# Shaping a nanobody against an ImmA/IrrE family metallo-endopeptidase

Target, an ImmA/IrrE family metallo-endopeptidase from Eubacteriales (possibly a single domain): MRIPEKVKVLYKEYRISEQVNLHDEKGELFGQIHYLPQEIVLNADAAEEQKKATLVHEIVHALDEMYNIGLKEKQVEKLGTALYMLQKDNPGLFSE

Starting binder, a 125-residue nanobody: DVQLVESGGGLVNPGGSLRLSCAASGRTFSLATMGWFRQAPGKEREFVVAIAGNGGTKDAVSLEGRFTISRDNAKNTVYLQINSLRPEDTAVYYCASVPFAGSRIATDEEDFDYWGQGTLVTVSS

Predicted structure:
């Protein structure tokens, strides 16, 4: 999997960017999604595999938002990890 | 699957130091977030410290830096260095693992997928 510049989730497009020293009041972040401005920010200081896994995690949040699924944060974490590993183990699963 | 085995527990005097080890098996150890939790008698299991695959760490603020985590990816082993031991540090110490963190380093018990059996640390009073 590669990290694209943007991802489209249903009819909304989320811009993907990287930021050094990504933090909030609770400490270091690996990633963050902002629904209103439609952006996903990844921690530039993280290892490449961690950034990819975090991107899938934030995409699960976007899917949850757009499809009104009602996922809890723990479910997003588990599903995001599972989906990342699934695509890593099955290259081309989502391609033609 | 991942298996985690803790070792290094025992009886120690107040003010002493102890190093616990956690031997891990399974795929992706070098990328996993590894954590230490502890459970004192009659209390809930609590977070101590974690280390992400990139080496980033997060510790419980209440423990004031007395607990230091490190990892040796060549040996698939994570360590907990405990300094300035106090009677209240008496607990069963558990190693835990999760393949990747989501938006931040995992610190909650429910975030970790794999757990060891625990090793007892007793600090004499």
């Amino acid at each position: 999997m590669r990290i694209p510049e943007k991802v489209k989730v249903l009819y909304k497009e989320y811009r993907i960017s990287e930021q050094v020293n990504l933090h909030d009041e609770k400490g270091e972040l690996f990633g963050q999604i902002h629904y209103l401005p439609q952006e996903i920010v990844l921690n530039a200081d993280a290892a490449e595999e961690q950034k990819k896994a975090t991107l899938v995690h934030e995409i699960v949040h976007a899917l949850d938002e757009m499809y009104n699924i009602g996922l809890k944060e723990k479910q997003v974490e588990k599903l995001g990890t599972a989906l990342y590993m699934l695509q890593k183990d099955n290259p081309g699963l989502f391609s033609e | 699957d991942v298996q985690l085995v803790e070792s290094g527990g025992g009886l120690v005097n107040p003010g002493g130091s102890l190093r616990l080890s956690c031997a891990a098996s399974g795929r992706t150890f070098s990328l996993a977030t590894m954590g230490w939790f502890r459970q004192a008698p009659g209390k809930e299991r609590e977070f101590v410290v974690a280390i992400a695959g990139n080496g980033g760490t997060k510790d419980a603020v209440s423990l004031e830096g007395r607990f230091t985590i490190s990892r040796d990816n060549a040996k698939n082993t994570v360590y907990l260095q405990i300094n300035s031991l106090r009677p209240e540090d008496t607990a069963v110490y558990y190693c835990a693992s999760v393949p990747f963190a989501g938006s931040r380093i995992a610190t909650d018990e429910e975030d970790f997928d794999y757990w060891g059996q625990g090793t007892l640390v007793t600090v004499s009073s």

The site on the target combines helical surfaces, including Ala53, His57, Thr81 and Met85, with a loop leading to Phe30 and Gly31. The nanobody's CDR1 starts near target Glu49 and Met85, CDR2 lies against target Phe30, and CDR3 reaches both loop and helices. Numbering is sequential along each chain, with no antibody scheme, and all mutations are in the binder.

Every structure and binding effect here is computed, and none has been tested experimentally.

## Round 1: A101Y+G102Y

The predicted effect of A101Y+G102Y is negative. These small CDR3 residues only graze target Phe30 and Thr54, with binder Gly102 also near target His57 and Glu77. The variant has no reliable pose, perhaps because the rings cannot fit, and the starting design stays.

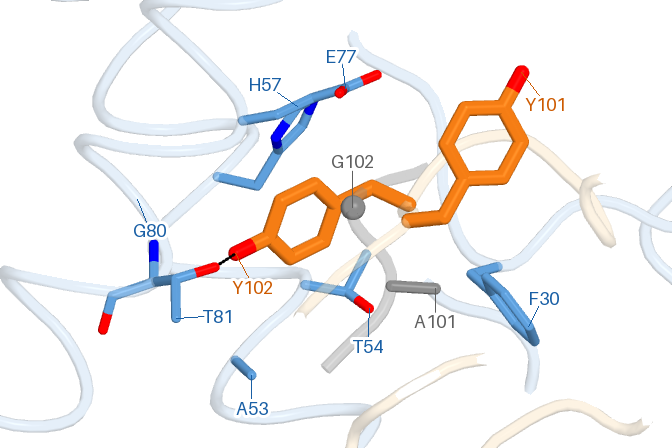
A101Y+G102Y near target Phe30, Thr54 and His57, with old side chains gray, new ones orange and target residues blue. Only one of the repeated predictions is pictured each time, with dashes for its possible hydrogen bonds; the description keeps to bonds found in a majority of the models.

## Round 2: S103R+R104I+E110Y+F112W

S103R+R104I+E110Y+F112W, all in CDR3, has a negative predicted effect. Originally, binder Ser103 pairs its backbone with target Phe30, and binder Arg104 forms a salt bridge with target Asp24. Isoleucine cannot supply that charge, but without a dependable pose the cause remains open. The set is dropped.

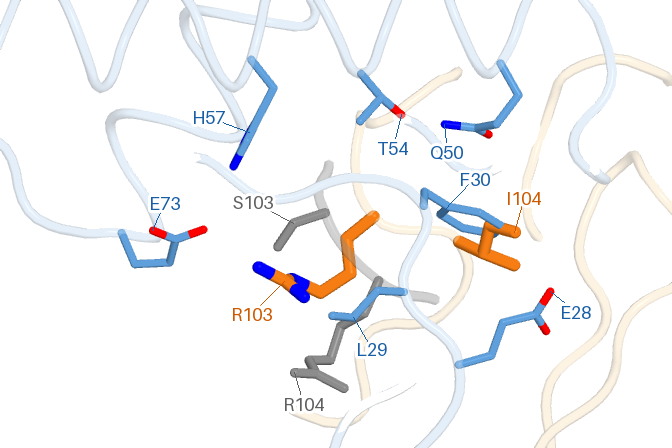
S103R+R104I near target Leu29, Phe30 and His57, with the variant overlaid on the earlier pose.

## Round 3: F112L

For F112L, the predicted effect is neutral. Neither side chain at this CDR3 position holds a steady contact with the target, which may explain the indifference. The binder keeps Phe112.

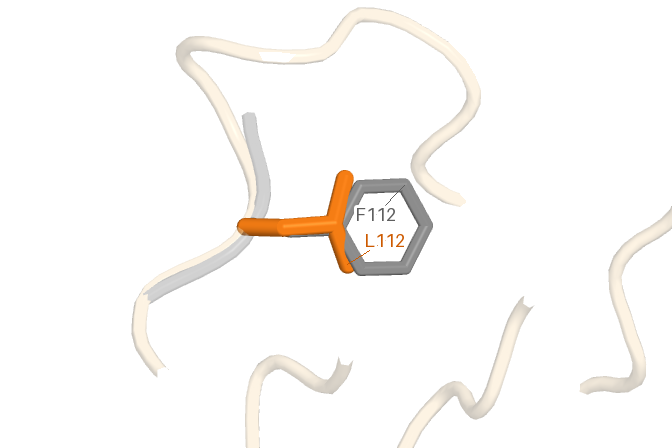
F112L, with the old binder overlaid on the new pose and no target residue close enough to draw.

## Round 4: R27S+A52R+F100Y+D113S

R27S+A52R+F100Y+D113S gives a negative predicted effect. It removes the charges that link binder Arg27 to target Asp89 and binder Asp113 to target Lys78. It also puts a long, charged side chain where binder Ala52 meets target Phe30. The pose is too uncertain to separate these changes, and none is kept.

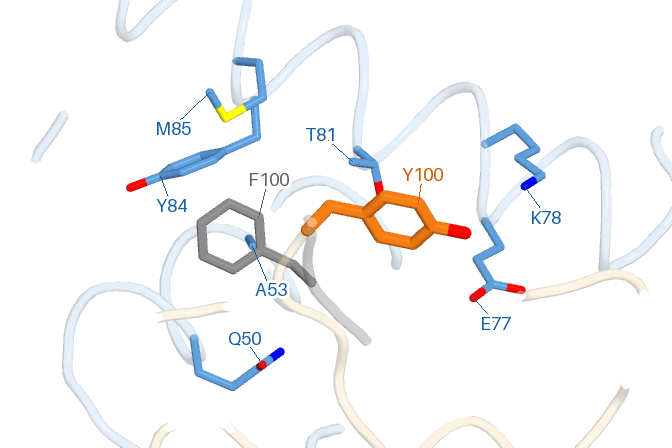
F100Y near target Ala53, Lys78 and Thr81, with the variant overlaid on the earlier pose.

## Round 5: A101V

With A101V, the predicted effect is strongly positive. Where alanine only brushed the surface, binder Val101 rests against target Ala53 and Thr54, and its backbone hydrogen-bonds to target His57 and Thr81. Neighboring binder Phe100 gains contact with target Lys78, while binder Lys58 loses its hydrogen bond to target Lys26.

A compact, branched side chain seems to fill this space and seat CDR3. This becomes the best design so far.

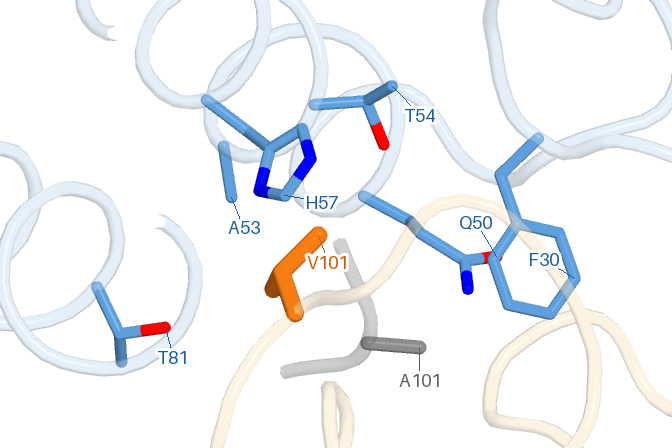
A101V beside target Ala53, Thr54, His57 and Thr81.

## Round 6: N54D+G56T

N54D+G56T in CDR2 has a strongly positive predicted effect. Binder Asn54 lay against target Ala46, whereas Asp54 hydrogen-bonds to the backbone of target Ala47 and contacts target Gln50. Binder Thr56 reaches target Phe30, giving that position a steady contact that glycine lacked.

Elsewhere, binder Ser103 adds backbone pairing with target Gly31. Binder Phe29 settles against target Thr81 and Met85 as binder Arg27 and Thr28 lose their contacts. The gain belongs to the pair, and both are carried forward.

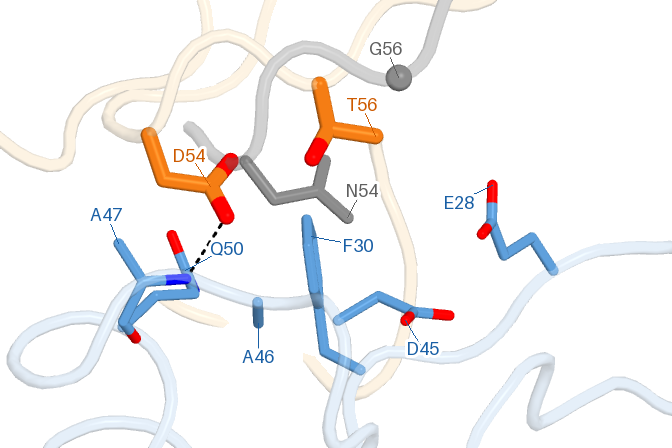
N54D+G56T near target Phe30, Ala46, Ala47 and Gln50.

## Round 7: S103P+R104D

The predicted effect of S103P+R104D is strongly negative, with no trustworthy pose. Binder Ser103 had paired with the backbone of target Phe30 and Gly31 and hydrogen-bonded to target His57 and Glu58. Proline lacks both a backbone NH and a hydroxyl, while aspartate at binder position 104 could repel target Asp24. Both mutations are discarded.

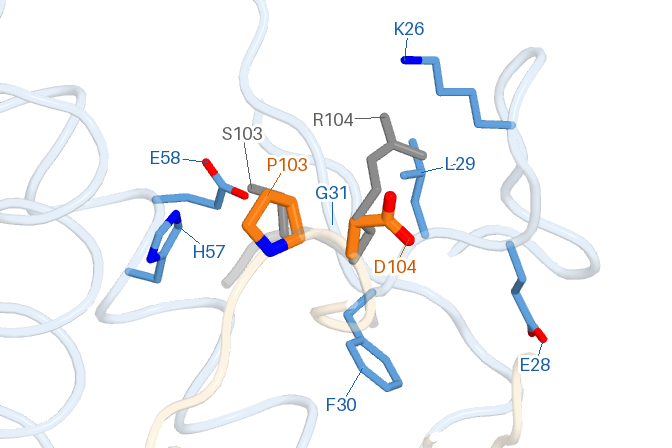
S103P+R104D near target Phe30, Gly31, His57 and Glu58.

## Round 8: F29Y+V98L

F29Y+V98L yields a negative predicted effect. Binder Tyr29 meets target Thr81 and Met85 just as phenylalanine did, and binder Leu98, like valine, only skims the area around target Lys74. These contacts do not explain the decline. The best design so far is unchanged.

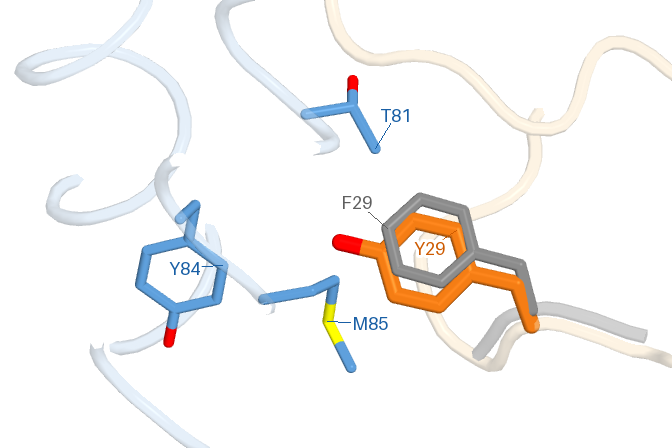
F29Y beside target Thr81, Tyr84 and Met85.

## Round 9: D54L+S103T

For D54L+S103T, the predicted effect is strongly negative. Binder Leu54 touches target Glu49 and Gln50 but cannot make aspartate's hydrogen bond to target Ala47. Binder Thr103 keeps the backbone pairing with target Phe30, yet loses the hydrogen bonds to target Gly31, His57 and Glu58. Nonpolar contact appears a poor trade for these bonds, and the pair is dropped.

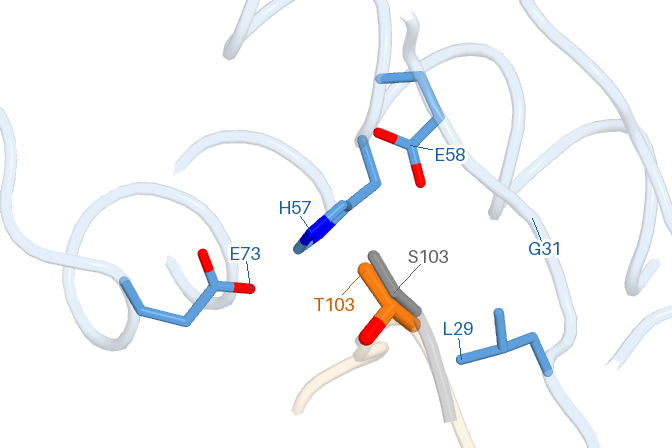
S103T near target Gly31, His57 and Glu58.

## Round 10: T28L+V98N

T28L+V98N is neutral in its predicted effect. Binder Leu28 reaches target Met85, which threonine no longer did, and binder Leu31 meets target Tyr84. However, binder Phe29 leaves target Thr81 and Met85, and binder Asn98 stays peripheral. CDR1 seems to exchange one hydrophobic contact for another, and neither mutation is adopted in this round.

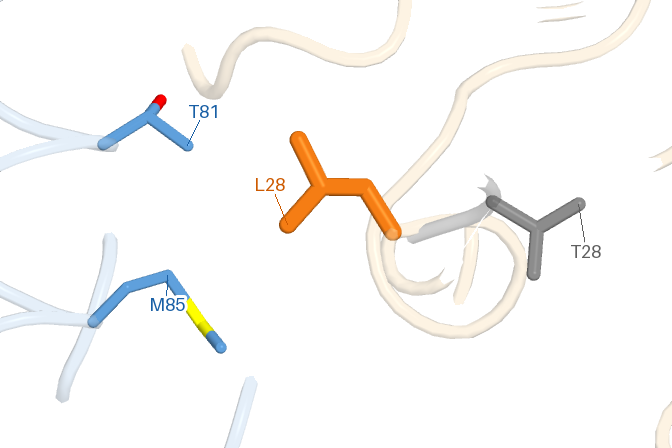
T28L near target Thr81 and Met85, with the old binder overlaid on the new pose.

## Round 11: P99S+F100E+V101S+G102I

P99S+F100E+V101S+G102I produces a strongly negative predicted effect. Binder Phe100 had covered target Glu77, Lys78 and Thr81, with binder Val101 against target Ala53. Making both polar while enlarging binder Gly102 plausibly disrupts the fit, though no credible pose shows how. The original stretch stays.

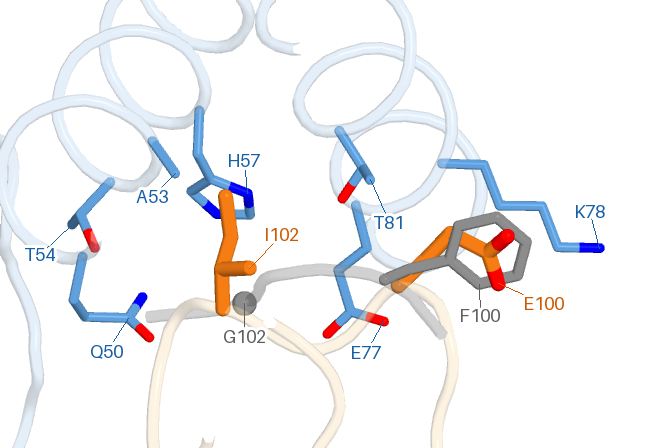
F100E+G102I near target His57, Glu77, Lys78 and Thr81.

## Round 12: V98N

V98N alone has a neutral predicted effect. Binder Asn98 hydrogen-bonds to target Lys74, which valine only grazed, while binder Phe29 loses target Thr81 and binder Leu31 gains target Tyr84. A hydrogen bond at an interface edge competes with water and may add little. Valine remains for now.

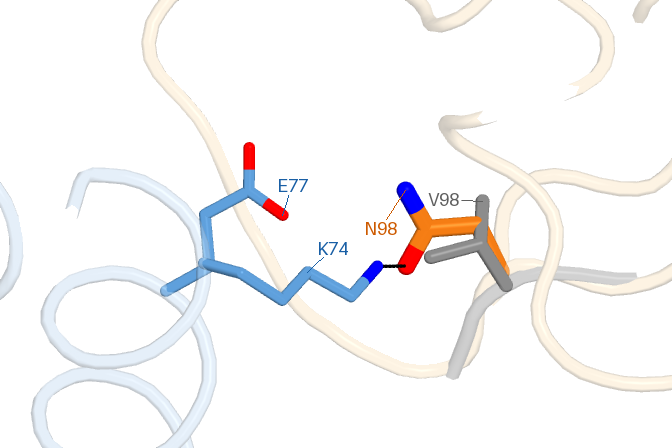
V98N beside target Lys74 and Glu77.

## Round 13: D54N+K58N+V101A+S103H

With D54N+K58N+V101A+S103H, the predicted effect is strongly negative. Binder Asn54 loses the hydrogen bond to target Ala47, and binder Ala101 slips away from target Ala53, His57 and Thr81. Binder His103 still bonds to target Phe30, Gly31 and Glu58, but trades target His57 for His61. Binder position 58 has no steady contact either way. Undoing parts of earlier gains is a plausible cause, and the set is discarded.

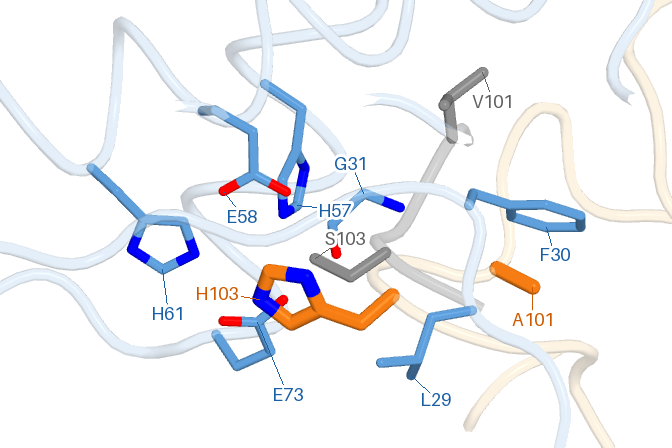
S103H+V101A near target Phe30, Gly31, Glu58 and His61.

## Round 14: G102L

The predicted effect of G102L is strongly negative. Binder Leu102 presses against target Glu77, where glycine made only light contact. Adjacent binder Ser103 loses its backbone pairing with target Gly31, and binder Phe29 loses its contacts too. This single mutation suggests that the loop needs glycine's small size or backbone flexibility, so Gly102 stays.

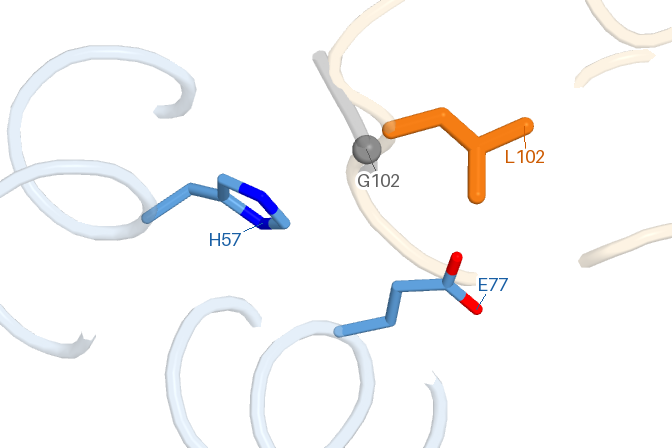
G102L beside target His57 and Glu77.

## Round 15: D111E

D111E comes out neutral in predicted effect. This CDR3 residue hydrogen-bonds to target Lys74 through its backbone, so a longer side chain preserves the interaction. Glutamate also brings its charge near target Glu77, with no evident net cost. The best design so far retains Asp111.

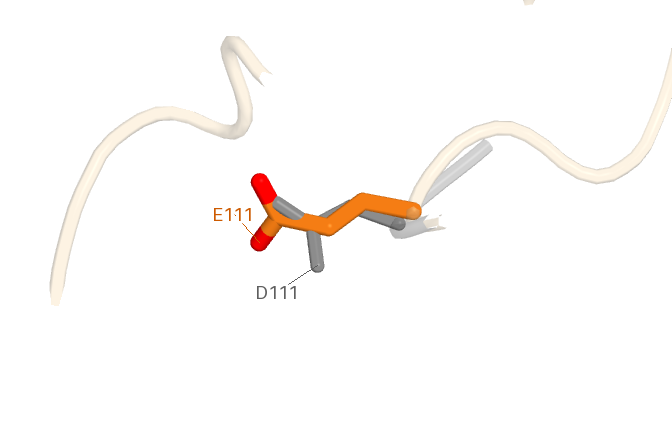
D111E, with no target residue close enough to draw.

## Round 16: T28L+S30R+V98N+D111E

For T28L+S30R+V98N+D111E, the predicted effect is positive. Binder Arg30 forms a salt bridge with target Glu49, which serine only brushed, although it also approaches the like charge of target Lys88. Binder Leu28 covers target Thr81 and Met85 in place of binder Phe29, and binder Leu31 adds target Tyr84 and Met85. Binder Asn98 remains peripheral, and binder Glu111 keeps its backbone bond.

The other mutations were neutral earlier, making the salt bridge an appealing explanation, but S30R is never tried alone. All four are carried forward.

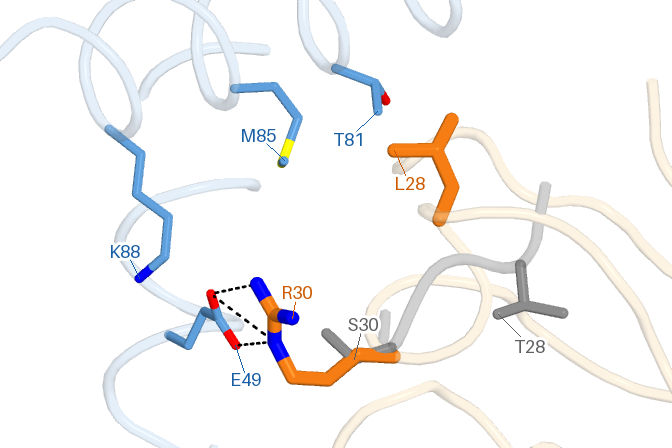
S30R+T28L near target Glu49, Thr81, Met85 and Lys88.

## Round 17: L28T+A52V+D54Y+G102H

L28T+A52V+D54Y+G102H has a strongly negative predicted effect. Binder Thr28 gives up target Thr81, while binder Val52 keeps alanine's contact with target Phe30. Binder Tyr54 and His102 also reach that ring, but binder Thr56 loses it and the hydrogen bond from position 54 to target Ala47 disappears. As with G102L, binder Ser103 separates from target Gly31. Added bulk may be displacing useful interactions, and nothing is kept.

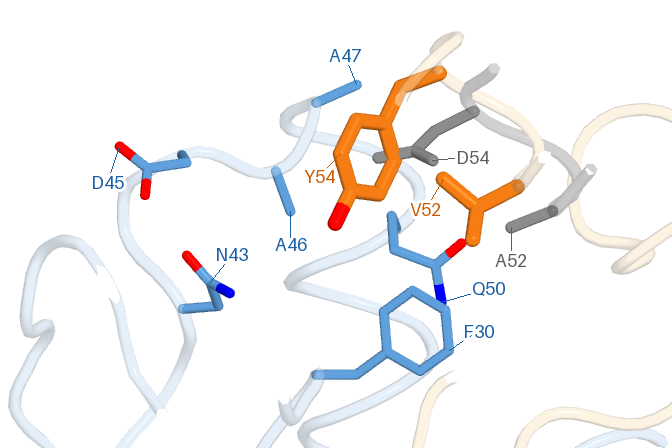
D54Y+A52V near target Phe30, Ala46, Ala47 and Gln50.

## Round 18: T56F

The predicted effect of T56F is neutral. Binder Phe56 keeps threonine's contact with target Phe30 and extends to target Glu28. There seems to be room for a ring but no reward for it, so Thr56 stays.

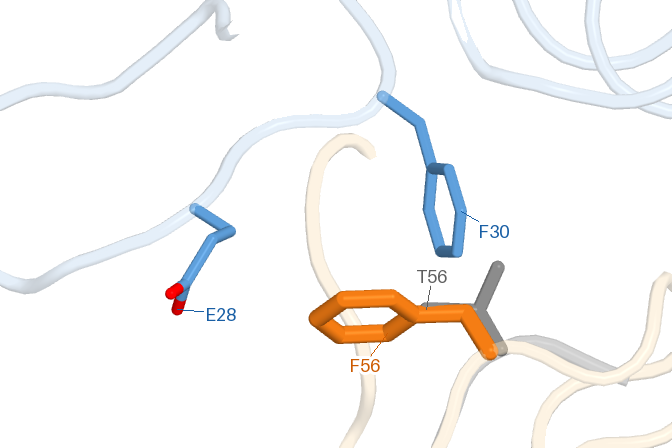
T56F beside target Glu28 and Phe30.

## Round 19: D54N+V101A

D54N+V101A gives a strongly negative predicted effect. Binder Asn54 loses the hydrogen bond to target Ala47 and only skims its neighbors, while binder Thr56 shifts from target Phe30 to Glu28. Binder Ala101 keeps the contacts valine made, so the visible loss centers on CDR2, though the smaller side chain may also matter. Neither reversal is kept.

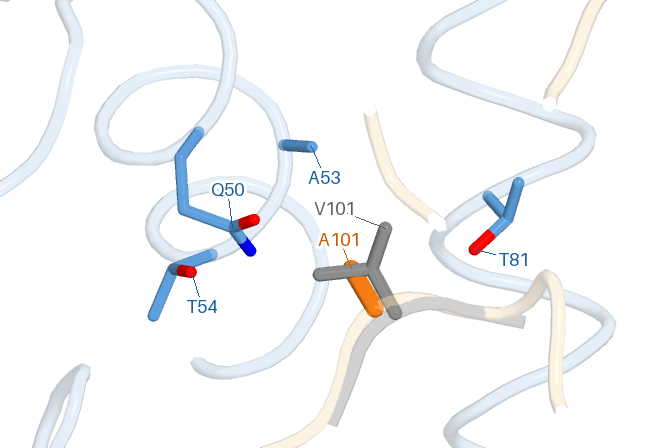
V101A near target Gln50, Ala53, Thr54 and Thr81.

## The final design

The best design overall comes from round 16 and carries T28L+S30R+N54D+G56T+V98N+A101V+D111E. Its modeled interface is confident, and its predicted binding is much better than that of the start.

Final sequence: DVQLVESGGGLVNPGGSLRLSCAASGRLFRLATMGWFRQAPGKEREFVVAIAGDGTTKDAVSLEGRFTISRDNAKNTVYLQINSLRPEDTAVYYCASNPFVGSRIATDEEEFDYWGQGTLVTVSS

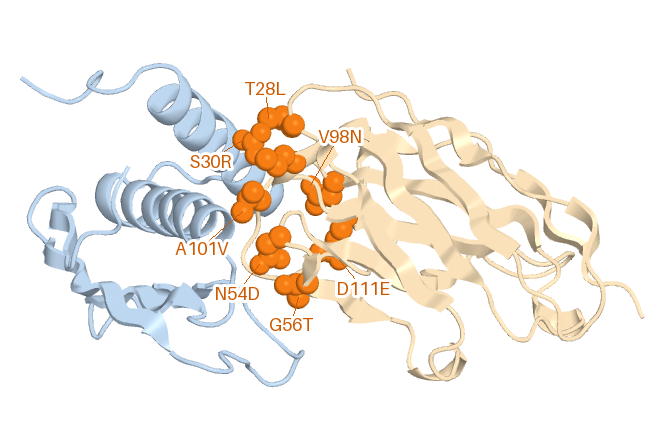
The final complex, with the target pale blue, the binder pale orange and side chains that differ from the start shown as orange spheres.

## What this target wants from a binder

The predictions favor a closely fitted CDR3. Binder position 100 suits an aromatic ring across target Glu77, Lys78 and Thr81, position 101 a compact valine against target Ala53, and position 102 a glycine. Binder Ser103 bonds to target Phe30, Gly31, His57 and Glu58, and binder Arg104 complements target Asp24. The evidence is cleanest for positions 101 and 102, which are each mutated alone.

In CDR2, the models favor aspartate at binder position 54, bonded to the target Ala47 backbone, and threonine or phenylalanine at 56 against target Phe30. In CDR1, they favor binder Leu28 and Leu31 around target Met85, together with binder Arg30 facing target Glu49. Binder Arg27 also pairs with target Asp89 in the final model.

The changes to avoid, by these predictions, are enlarging binder Gly102 and, on evidence from combined mutations, replacing binder Asp54 or Ser103 or stripping the hydrophobic side chains at 100 and 101. Single mutations at binder positions 98, 111 and 112 change little. Added contact alone does not improve predicted binding, especially when it displaces hydrogen bonds to the target's backbone.